Antibody substitutions at the surface of RNF180

The binder covers a helix and its flanking loops on the E3 ubiquitin-protein ligase RNF180 from Phthiraptera, a surface that mixes aromatic and polar side chains. All structures and binding effects described here are computed, and none is measured.

Target sequence: MQVHSVKCRKCRFLLFLHPENTLNNAHAISISQQNINNVLCSTVQEDNLWFLQESNLPSWISDLVDKANWTKGKVHCPNCQSRLGSFDFISGNKCQCGNNLLPPVHIVKCKVDCHVKN

Starting antibody Fv: VH: EVQLLESGGGLVQPGGSLRLSCAASGLTSPPYGATWVRQAPGKGLEWVSGISSSGGSTYYADSVKGRFTISRDNSKNTLYLQMNSLRAEDTAVYYCAKLSLLGGPKWYWGQGTLVTVSS VL: DIQMTQSPSSLSASVGDRVTITCRSSQGIKILLAWYQQKPEKAPQSLIYAASILQSGVPSRFSGSGSGTDFTLTISNLQPEDFATYYCQQFKSYPRTFGGGTKVEIK

Modelled complex:
């Protein structure tokens, strides 16, 4: 276990504790330190993103999705409102490899900071 | 198979109270948004109340606000509607509906439970 | 509150017909509209989500279109099982209001 928490880069608000339980790659595989930069397929451009499955949304994201009635919208930090990513439950976006539907929620890696436990 | 089953309907006099329950089976994903919808005899559908997936936000139609309370117990996958100060115009079949995301967003509906308010 | 005006309130049609049902909102709701089918003495069933997305298991003869304030449900090649009442519902705001319904009857 390499990454223990993920915080908003702007305000340091704790977004995910134990992100291996919630954050995935574009093929819905849980992240780890070894998986953070793994190439999931040779053409994937989503390596700057972490994804979440609809079954594993933390409450602050599920509240945003509830307000949008599970369609699509933007993910903002609950503390400072910095734009962190997006969600889309209706477009059916696929990975560039064509084999998988992308998970419906994503966070942009450069908008957050990882904290690694020593 | 997703199944929703409402219970708790019946005959009650004006001013009385009833508590409706909606138990879900076949939904194994985390609880999502839920709602109550009613239909008076021979009439259309009327949205009554909604609750967020966490239970942190609740919403009501003006016609029931202050009299009805929606709640949920996610450990039992059960939705409730406490109905107080019932009036004749509350007579309806009450349906619960719950959101599932398997294969995209879809609302599943229960079979309904009849509430009759008359003296 | 957003009022949903559904028309016609009823219509008569024959098997094989193409029917069109409209729903108009009193305010812009983007694509945040759903369509439901209700057969007599049955619970409603989902048909269309987000104005145009066909729910799984719904026959392709059903289609939805529109955005903003004007929405349409179209049934091509009407079948005996399609004689039912149809409702629209907006998801833009609370209360999440329904249209008044359209009863489709056999001619």
């Amino acid at each position: 276990m390499q990454v223990h928490s993920v915080k908003c880069r702007k305000c340091r608000f704790l977004l995910f504790l134990h992100p291996e339980n919630t954050l995935n790659n574009a093929h819905a595989i849980s992240i780890s330190q070894q998986n953070i930069n793994n190439v999931l397929c040779s053409t994937v451009q989503e390596d700057n993103l972490w994804f979440l499955q609809e079954s594993n949304l933390p409450s602050w994201i599920s509240d945003l999705v509830d307000k949008a009635n599970w369609t699509k919208g933007k993910v903002h930090c609950p503390n400072c409102q910095s734009r962190l990513g997006s969600f889309d439950f209706i477009s059916g976006n696929k990975c560039q490899c064509g084999n998988n539907l992308l998970p419906p929620v994503h966070i942009v890696k450069c908008k957050v900071d990882c904290h690694v436990k020593n | 198979e997703v199944q929703l089953l409402e219970s708790g309907g019946g005959l009650v006099q004006p001013g009385g109270s009833l508590r409706l329950s909606c138990a879900a089976s076949g939904l194994t994903s985390p609880p999502y948004g839920a709602t109550w919808v009613r239909q008076a005899p021979g009439k259309g559908l009327e949205w009554v109340s909604g609750i967020s997936s966490s239970g942190g936000s609740t919403y009501y139609a003006d016609s029931v606000k202050g009299r009805f309370t929606i709640s949920r117990d996610n450990s039992k996958n059960t939705l409730y509607l406490q109905m107080n100060s019932l009036r004749a115009e509350d007579t309806a079949v009450y349906y619960c509906a719950k959101l599932s995301l398997l294969g995209g967003p879809k609302w599943y509906w229960g079979q309904g439970t009849l509430v009759t308010v008359s003296s | 509150d957003i009022q949903m005006t559904q028309s016609p309130s009823s219509l008569s049609a024959s098997v094989g017909d193409r029917v069109t049902i409209t729903c108009r909102s009193s305010q812009g709701i983007k694509i945040l509209l759903a369509w439901y089918q209700q057969k007599p003495e049955k619970a409603p069933q989902s048909l269309i989500y987000a104005a145009s997305i066909l729910q799984s298991g719904v026959p392709s003869r059903f289609s939805g279109s529109g955005s903003g304030t004007d929405f349409t449900l179209t049934i091509s090649n009407l079948q005996p099982e399609d004689f039912a009442t149809y409702y629209c519902q907006q998801f833009k705001s609370y209360p999440r209001t329904f249209g008044g319904g359209t009863k489709v009857e056999i001619k």

H: and L: mark the binder's heavy and light chains, each numbered sequentially; unprefixed residues belong to the target. Initially, H:Ser53 hydrogen-bonds to Asp66, H:Leu99 and H:Leu101 lie against Trp70, and the light chain covers Asn69, Thr71 and Ile90. Each round is compared with the parent sequence, the best design so far.

Round 1. What does H:p.Ser57Asp do in CDR-H2? Prediction: the variant ranks higher and becomes the parent sequence. Neither side chain touches the target steadily, so direct contact does not explain the gain. Elsewhere, H:Pro105 settles against Phe89 and Ile90, H:Tyr32 moves from Trp70 to Leu57, and L:Leu32 leaves Thr71.

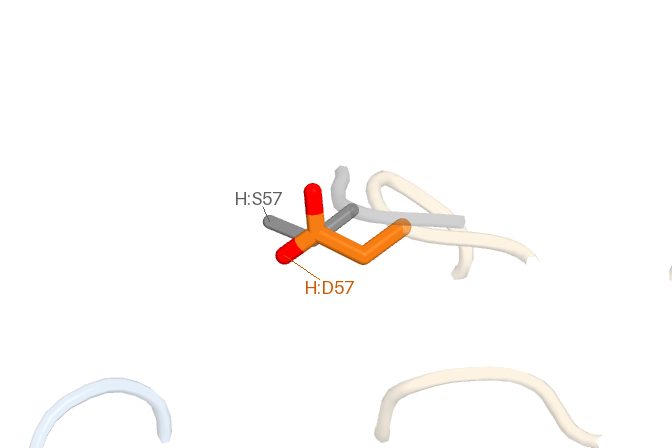
H:p.Ser57Asp has no target residue near enough to draw; close-ups show old side chains in gray, new ones in orange and target residues in blue. In every panel, a dashed line is a polar contact in that particular model; some don't hold up in repeat predictions, and the text doesn't count them.

Round 2. How does L:p.Phe91Lys fare in CDR-L3? Prediction: binding is far less likely, by the model. Phenylalanine rests against Asn69, whereas the lysine variant cannot be placed reliably. A flexible, charged chain is probably a poor replacement for a flat ring here.

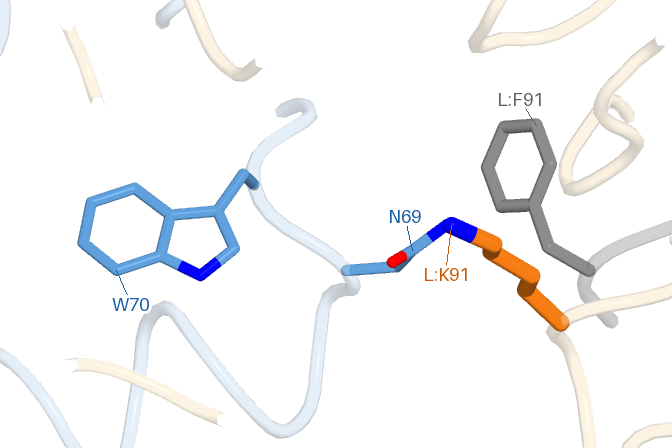
L:p.Phe91Lys with Asn69 and Trp70.

Round 3. What follows from L:p.Arg96Asn, also in CDR-L3? Prediction: the substitution is expected to hurt. The parent's arginine hydrogen-bonds to Asn69 and leans on Trp70. With asparagine the binding position is uncertain, perhaps because the shorter side chain cannot reach those partners.

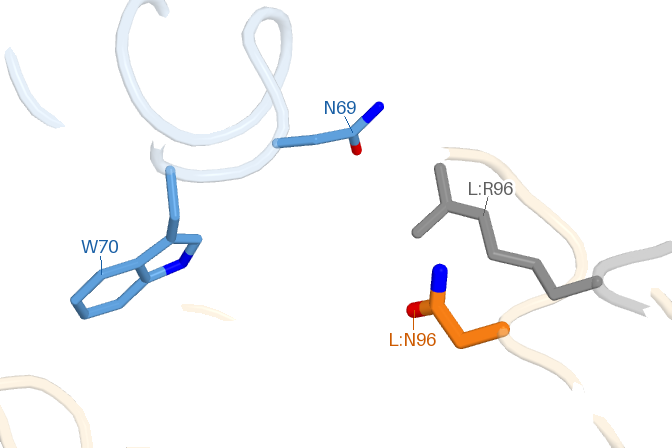
L:p.Arg96Asn with Asn69 and Trp70.

Round 4. What happens when H:p.Leu99Tyr in CDR-H3 accompanies L:p.Tyr49Asn in the framework? Prediction: the pair ranks far lower. H:Leu99 normally meets Trp70, while L:Tyr49 touches Ile90 and hydrogen-bonds to the Asn69 backbone. No dependable complex emerges. Crowding by the new tyrosine or loss of the old ring could be responsible, and this round cannot separate them.

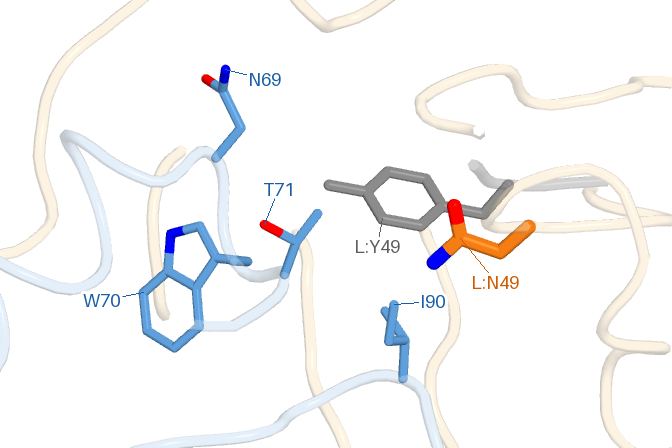
L:p.Tyr49Asn with Asn69, Trp70, Thr71 and Ile90.

Round 5. How does L:p.Arg96Lys compare? Prediction: it is inferior by the score. Lysine keeps the charge and the hydrogen bond to Asn69 but loses Trp70. H:Tyr32 returns to Trp70, while H:Pro105 leaves Ile90 and L:Leu32 leaves Asn69. Together with round 3, this suggests that arginine's reach and flat guanidinium group both matter.

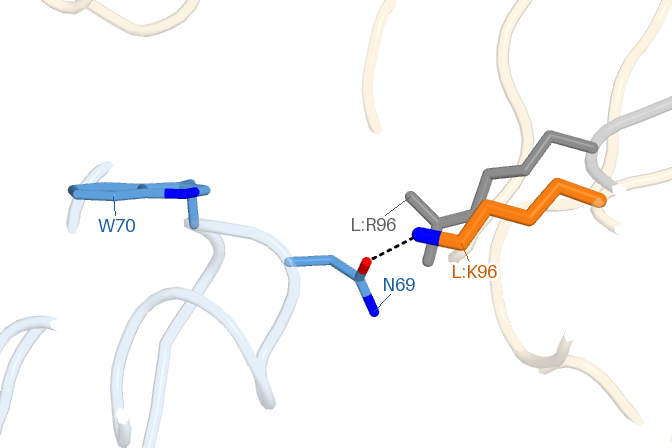
L:p.Arg96Lys with Asn69 and Trp70.

Round 6. What is the effect of L:p.Leu32Arg in CDR-L1? Prediction: the modelled interface deteriorates sharply. Leucine sits against Asn69, and the arginine variant finds no convincing placement. A long, charged side chain may be hard to accommodate beside this target loop.

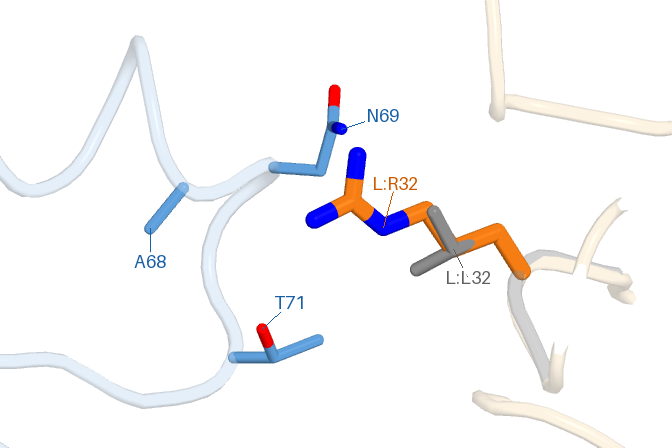
L:p.Leu32Arg, laid onto the earlier design's pose, with Ala68, Asn69 and Thr71.

Round 7. Where does H:p.Pro105Lys in CDR-H3 lead? Prediction: to a much lower rank. Proline nestles against Phe89 and Ile90, but with lysine the arrangement of the complex is unresolved. The substitution plausibly both loosens the loop and brings charge to a hydrophobic patch.

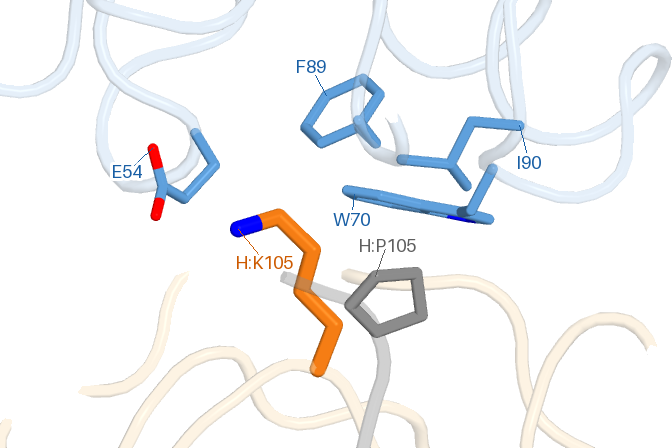
H:p.Pro105Lys with Glu54, Trp70, Phe89 and Ile90.

Round 8. What does L:p.Tyr49Phe change? Prediction: the modelled interface improves, and the substitution is carried forward. Removing the hydroxyl ends the hydrogen bond to the Asn69 backbone, but the ring keeps Ile90 and adds Thr71. L:Phe91 gains Trp70, and the L:Lys92 backbone bonds to Asn69, which L:Leu32 releases. Ring packing seems more valuable here than the hydroxyl.

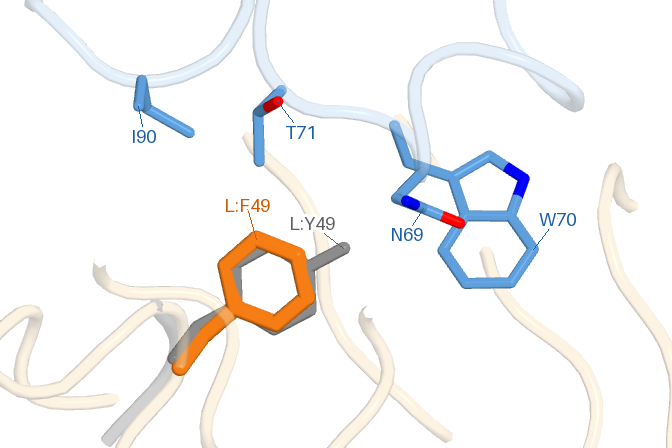
L:p.Tyr49Phe with Asn69, Trp70, Thr71 and Ile90.

Round 9. How does H:p.Leu101Ser perform in CDR-H3? Prediction: it is expected to hurt greatly. Leucine lies against Phe89; serine retains that contact, touches Trp70 and hydrogen-bonds to Glu54. However, H:Leu102 loses Glu54, H:Trp107 loses Trp70, and L:Phe49 shifts from Thr71 to Trp70. The new polar bond apparently cannot replace leucine's hydrophobic bulk.

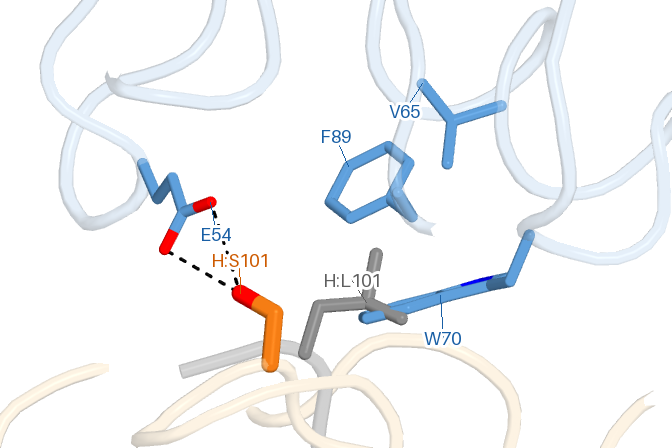
H:p.Leu101Ser with Glu54, Val65, Trp70 and Phe89.

Round 10. What about H:p.Leu101Val with L:p.Ile31Leu in CDR-L1? Prediction: this variant is less likely to bind, by the model. Valine touches Glu54 and Trp70 as well as Phe89, while L:Leu31 loses isoleucine's faint contact with Ile90. H:Tyr32 parts from Leu57 and the Glu54 backbone, and H:Trp107 from Trp70. This round alone cannot assign the loss to either substitution.

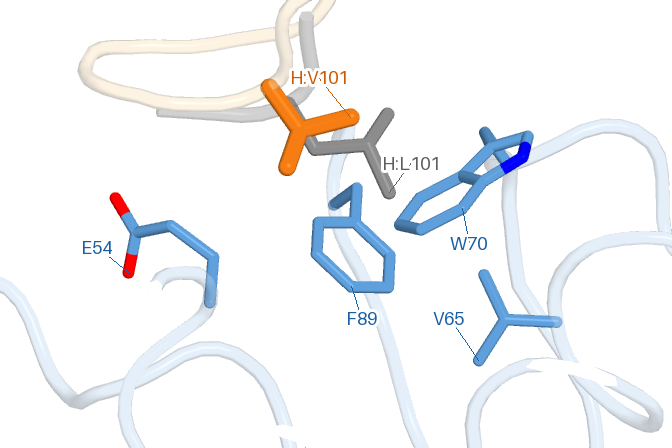
H:p.Leu101Val with Glu54, Val65, Trp70 and Phe89.

Round 11. What comes of L:p.Lys92Leu in CDR-L3? Prediction: the rank is essentially unchanged, and the parent sequence stays. Both residues hydrogen-bond to Asn69 through their backbone, which probably explains why the side chain matters little.

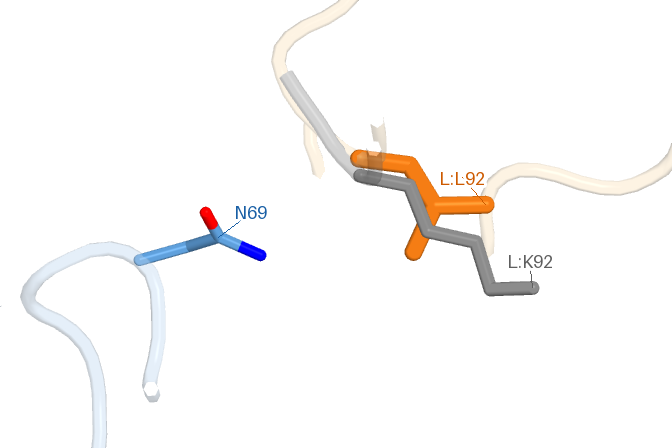
L:p.Lys92Leu with Asn69.

Round 12. How do L:p.Ile53Lys in CDR-L2 and L:p.Phe91Tyr fare together? Prediction: they rank lower. Lysine only grazes Ile90, where isoleucine fits against it. Tyrosine keeps Trp70 and the backbone bond to Asn69 but stops packing against Asn69. H:Pro105 also trades Phe89 for Trp70, and L:Phe49 leaves Thr71. Both substitutions add polarity, and either could be costly.

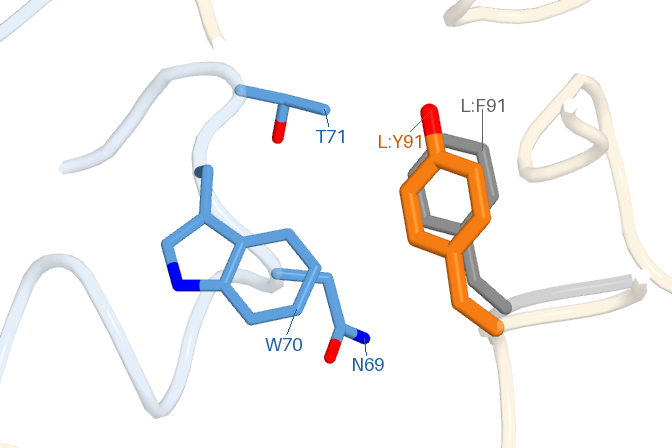
L:p.Phe91Tyr with Asn69, Trp70 and Thr71.

Round 13. What does H:p.Tyr32Arg do in CDR-H1? Prediction: the result is far inferior by the score. Arginine preserves the hydrogen bond to the Glu54 backbone but contacts Trp70 instead of Leu57 and Ser62. H:Leu102 loses Glu54, L:Phe91 loses Trp70, and L:Lys92 loses its bond to Asn69. The disturbance appears to spread across both chains.

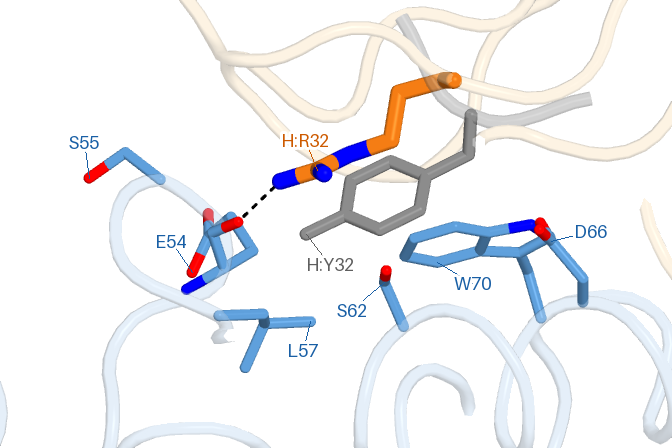
H:p.Tyr32Arg with Glu54, Ser55, Leu57, Ser62, Asp66 and Trp70.

Round 14. What is the effect of H:p.Asp57Leu? Prediction: binding is about equally likely, by the model, and aspartate stays. In the current parent sequence it forms a salt bridge with Lys67, whereas leucine makes no lasting contact. That bridge therefore seems to contribute little.

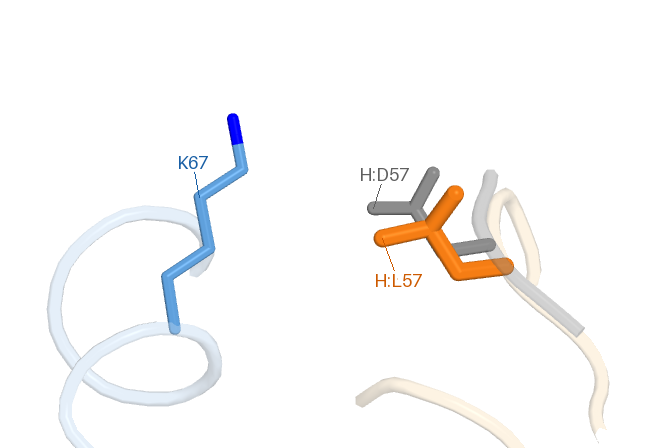
H:p.Asp57Leu with Lys67.

Round 15. How does H:p.Leu101Val behave alone? Prediction: the modelled interface deteriorates. Valine keeps Phe89 and adds Glu54, but the L:Lys92 backbone bond to Asn69 disappears. Valine could thus account for round 10 by itself. Its milder penalty than serine's suggests that both hydrophobicity and side-chain length count here.

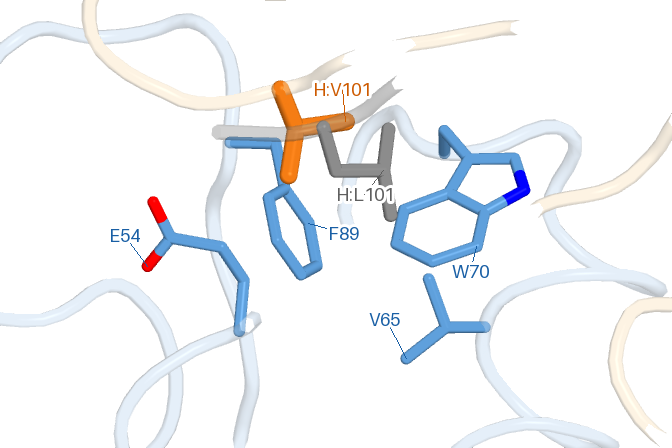
H:p.Leu101Val with Glu54, Val65, Trp70 and Phe89.

Round 16. What follows from H:p.Gly33Ala in CDR-H1 with H:p.Ser54Tyr in CDR-H2? Prediction: the pair is expected to help, and both are kept. Glycine only brushes Asp66 and Trp70, whereas alanine's methyl rests on Trp70. Tyrosine exchanges serine's hydrogen bond to Asp63 for packing along the helix at Ser59 and Ser62. H:Tyr32 loses Leu57 and its bond to Glu54. Added packing may outweigh these losses, though neither substitution can be credited separately.

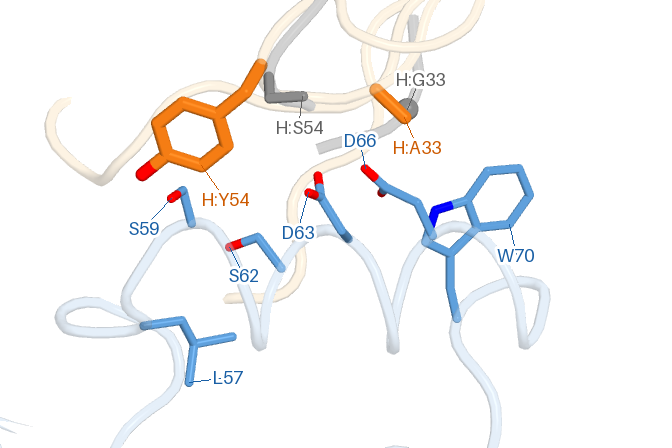
H:p.Ser54Tyr and H:p.Gly33Ala with Leu57, Ser59, Ser62, Asp63, Asp66 and Trp70.

The best design combines H:p.Gly33Ala, H:p.Ser54Tyr, H:p.Ser57Asp and L:p.Tyr49Phe. It ranks far higher than the starting antibody, and its interface is predicted with confidence.

Final sequence: VH: EVQLLESGGGLVQPGGSLRLSCAASGLTSPPYAATWVRQAPGKGLEWVSGISSYGGDTYYADSVKGRFTISRDNSKNTLYLQMNSLRAEDTAVYYCAKLSLLGGPKWYWGQGTLVTVSS VL: DIQMTQSPSSLSASVGDRVTITCRSSQGIKILLAWYQQKPEKAPQSLIFAASILQSGVPSRFSGSGSGTDFTLTISNLQPEDFATYYCQQFKSYPRTFGGGTKVEIK

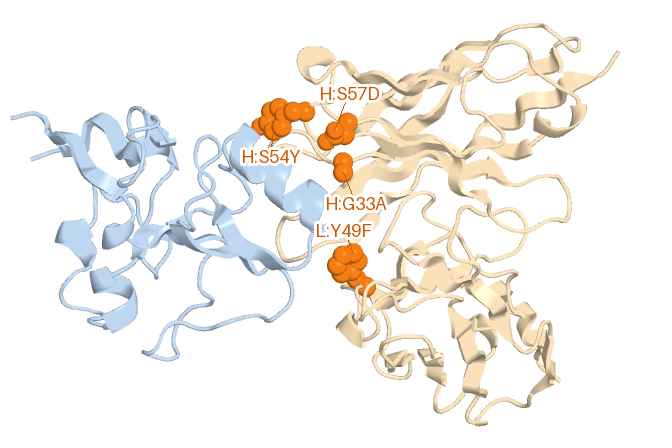
The final complex, with the target pale blue, the binder pale orange and side chains that differ from the start as orange spheres.

The predictions favor hydrophobic cover for Trp70, Phe89 and Ile90. H:Ala33, H:Leu99, H:Trp107 and L:Phe91 surround Trp70, while H:Leu101, H:Pro105, L:Phe49 and L:Ile53 cover the other two. Full-length leucine is preferred at H:101, and a ring without a hydroxyl at L:49.

Polar partners complete the modelled interface. Asn69 takes hydrogen bonds from L:Arg96 and the backbones of L:Phe91 and L:Lys92, Asp66 from H:Ser53, and Glu54 from the H:Gly103 backbone. Along the helix, H:Tyr54 is favored in combination with H:Ala33. Positions H:57 and L:92 both tolerate leucine.

The predictions argue against shortening H:Leu101 or L:Arg96, and against the positive charges tried in place of H:Tyr32, H:Pro105, L:Leu32 and L:Phe91. They also discourage giving up close packing merely to gain a hydrogen bond.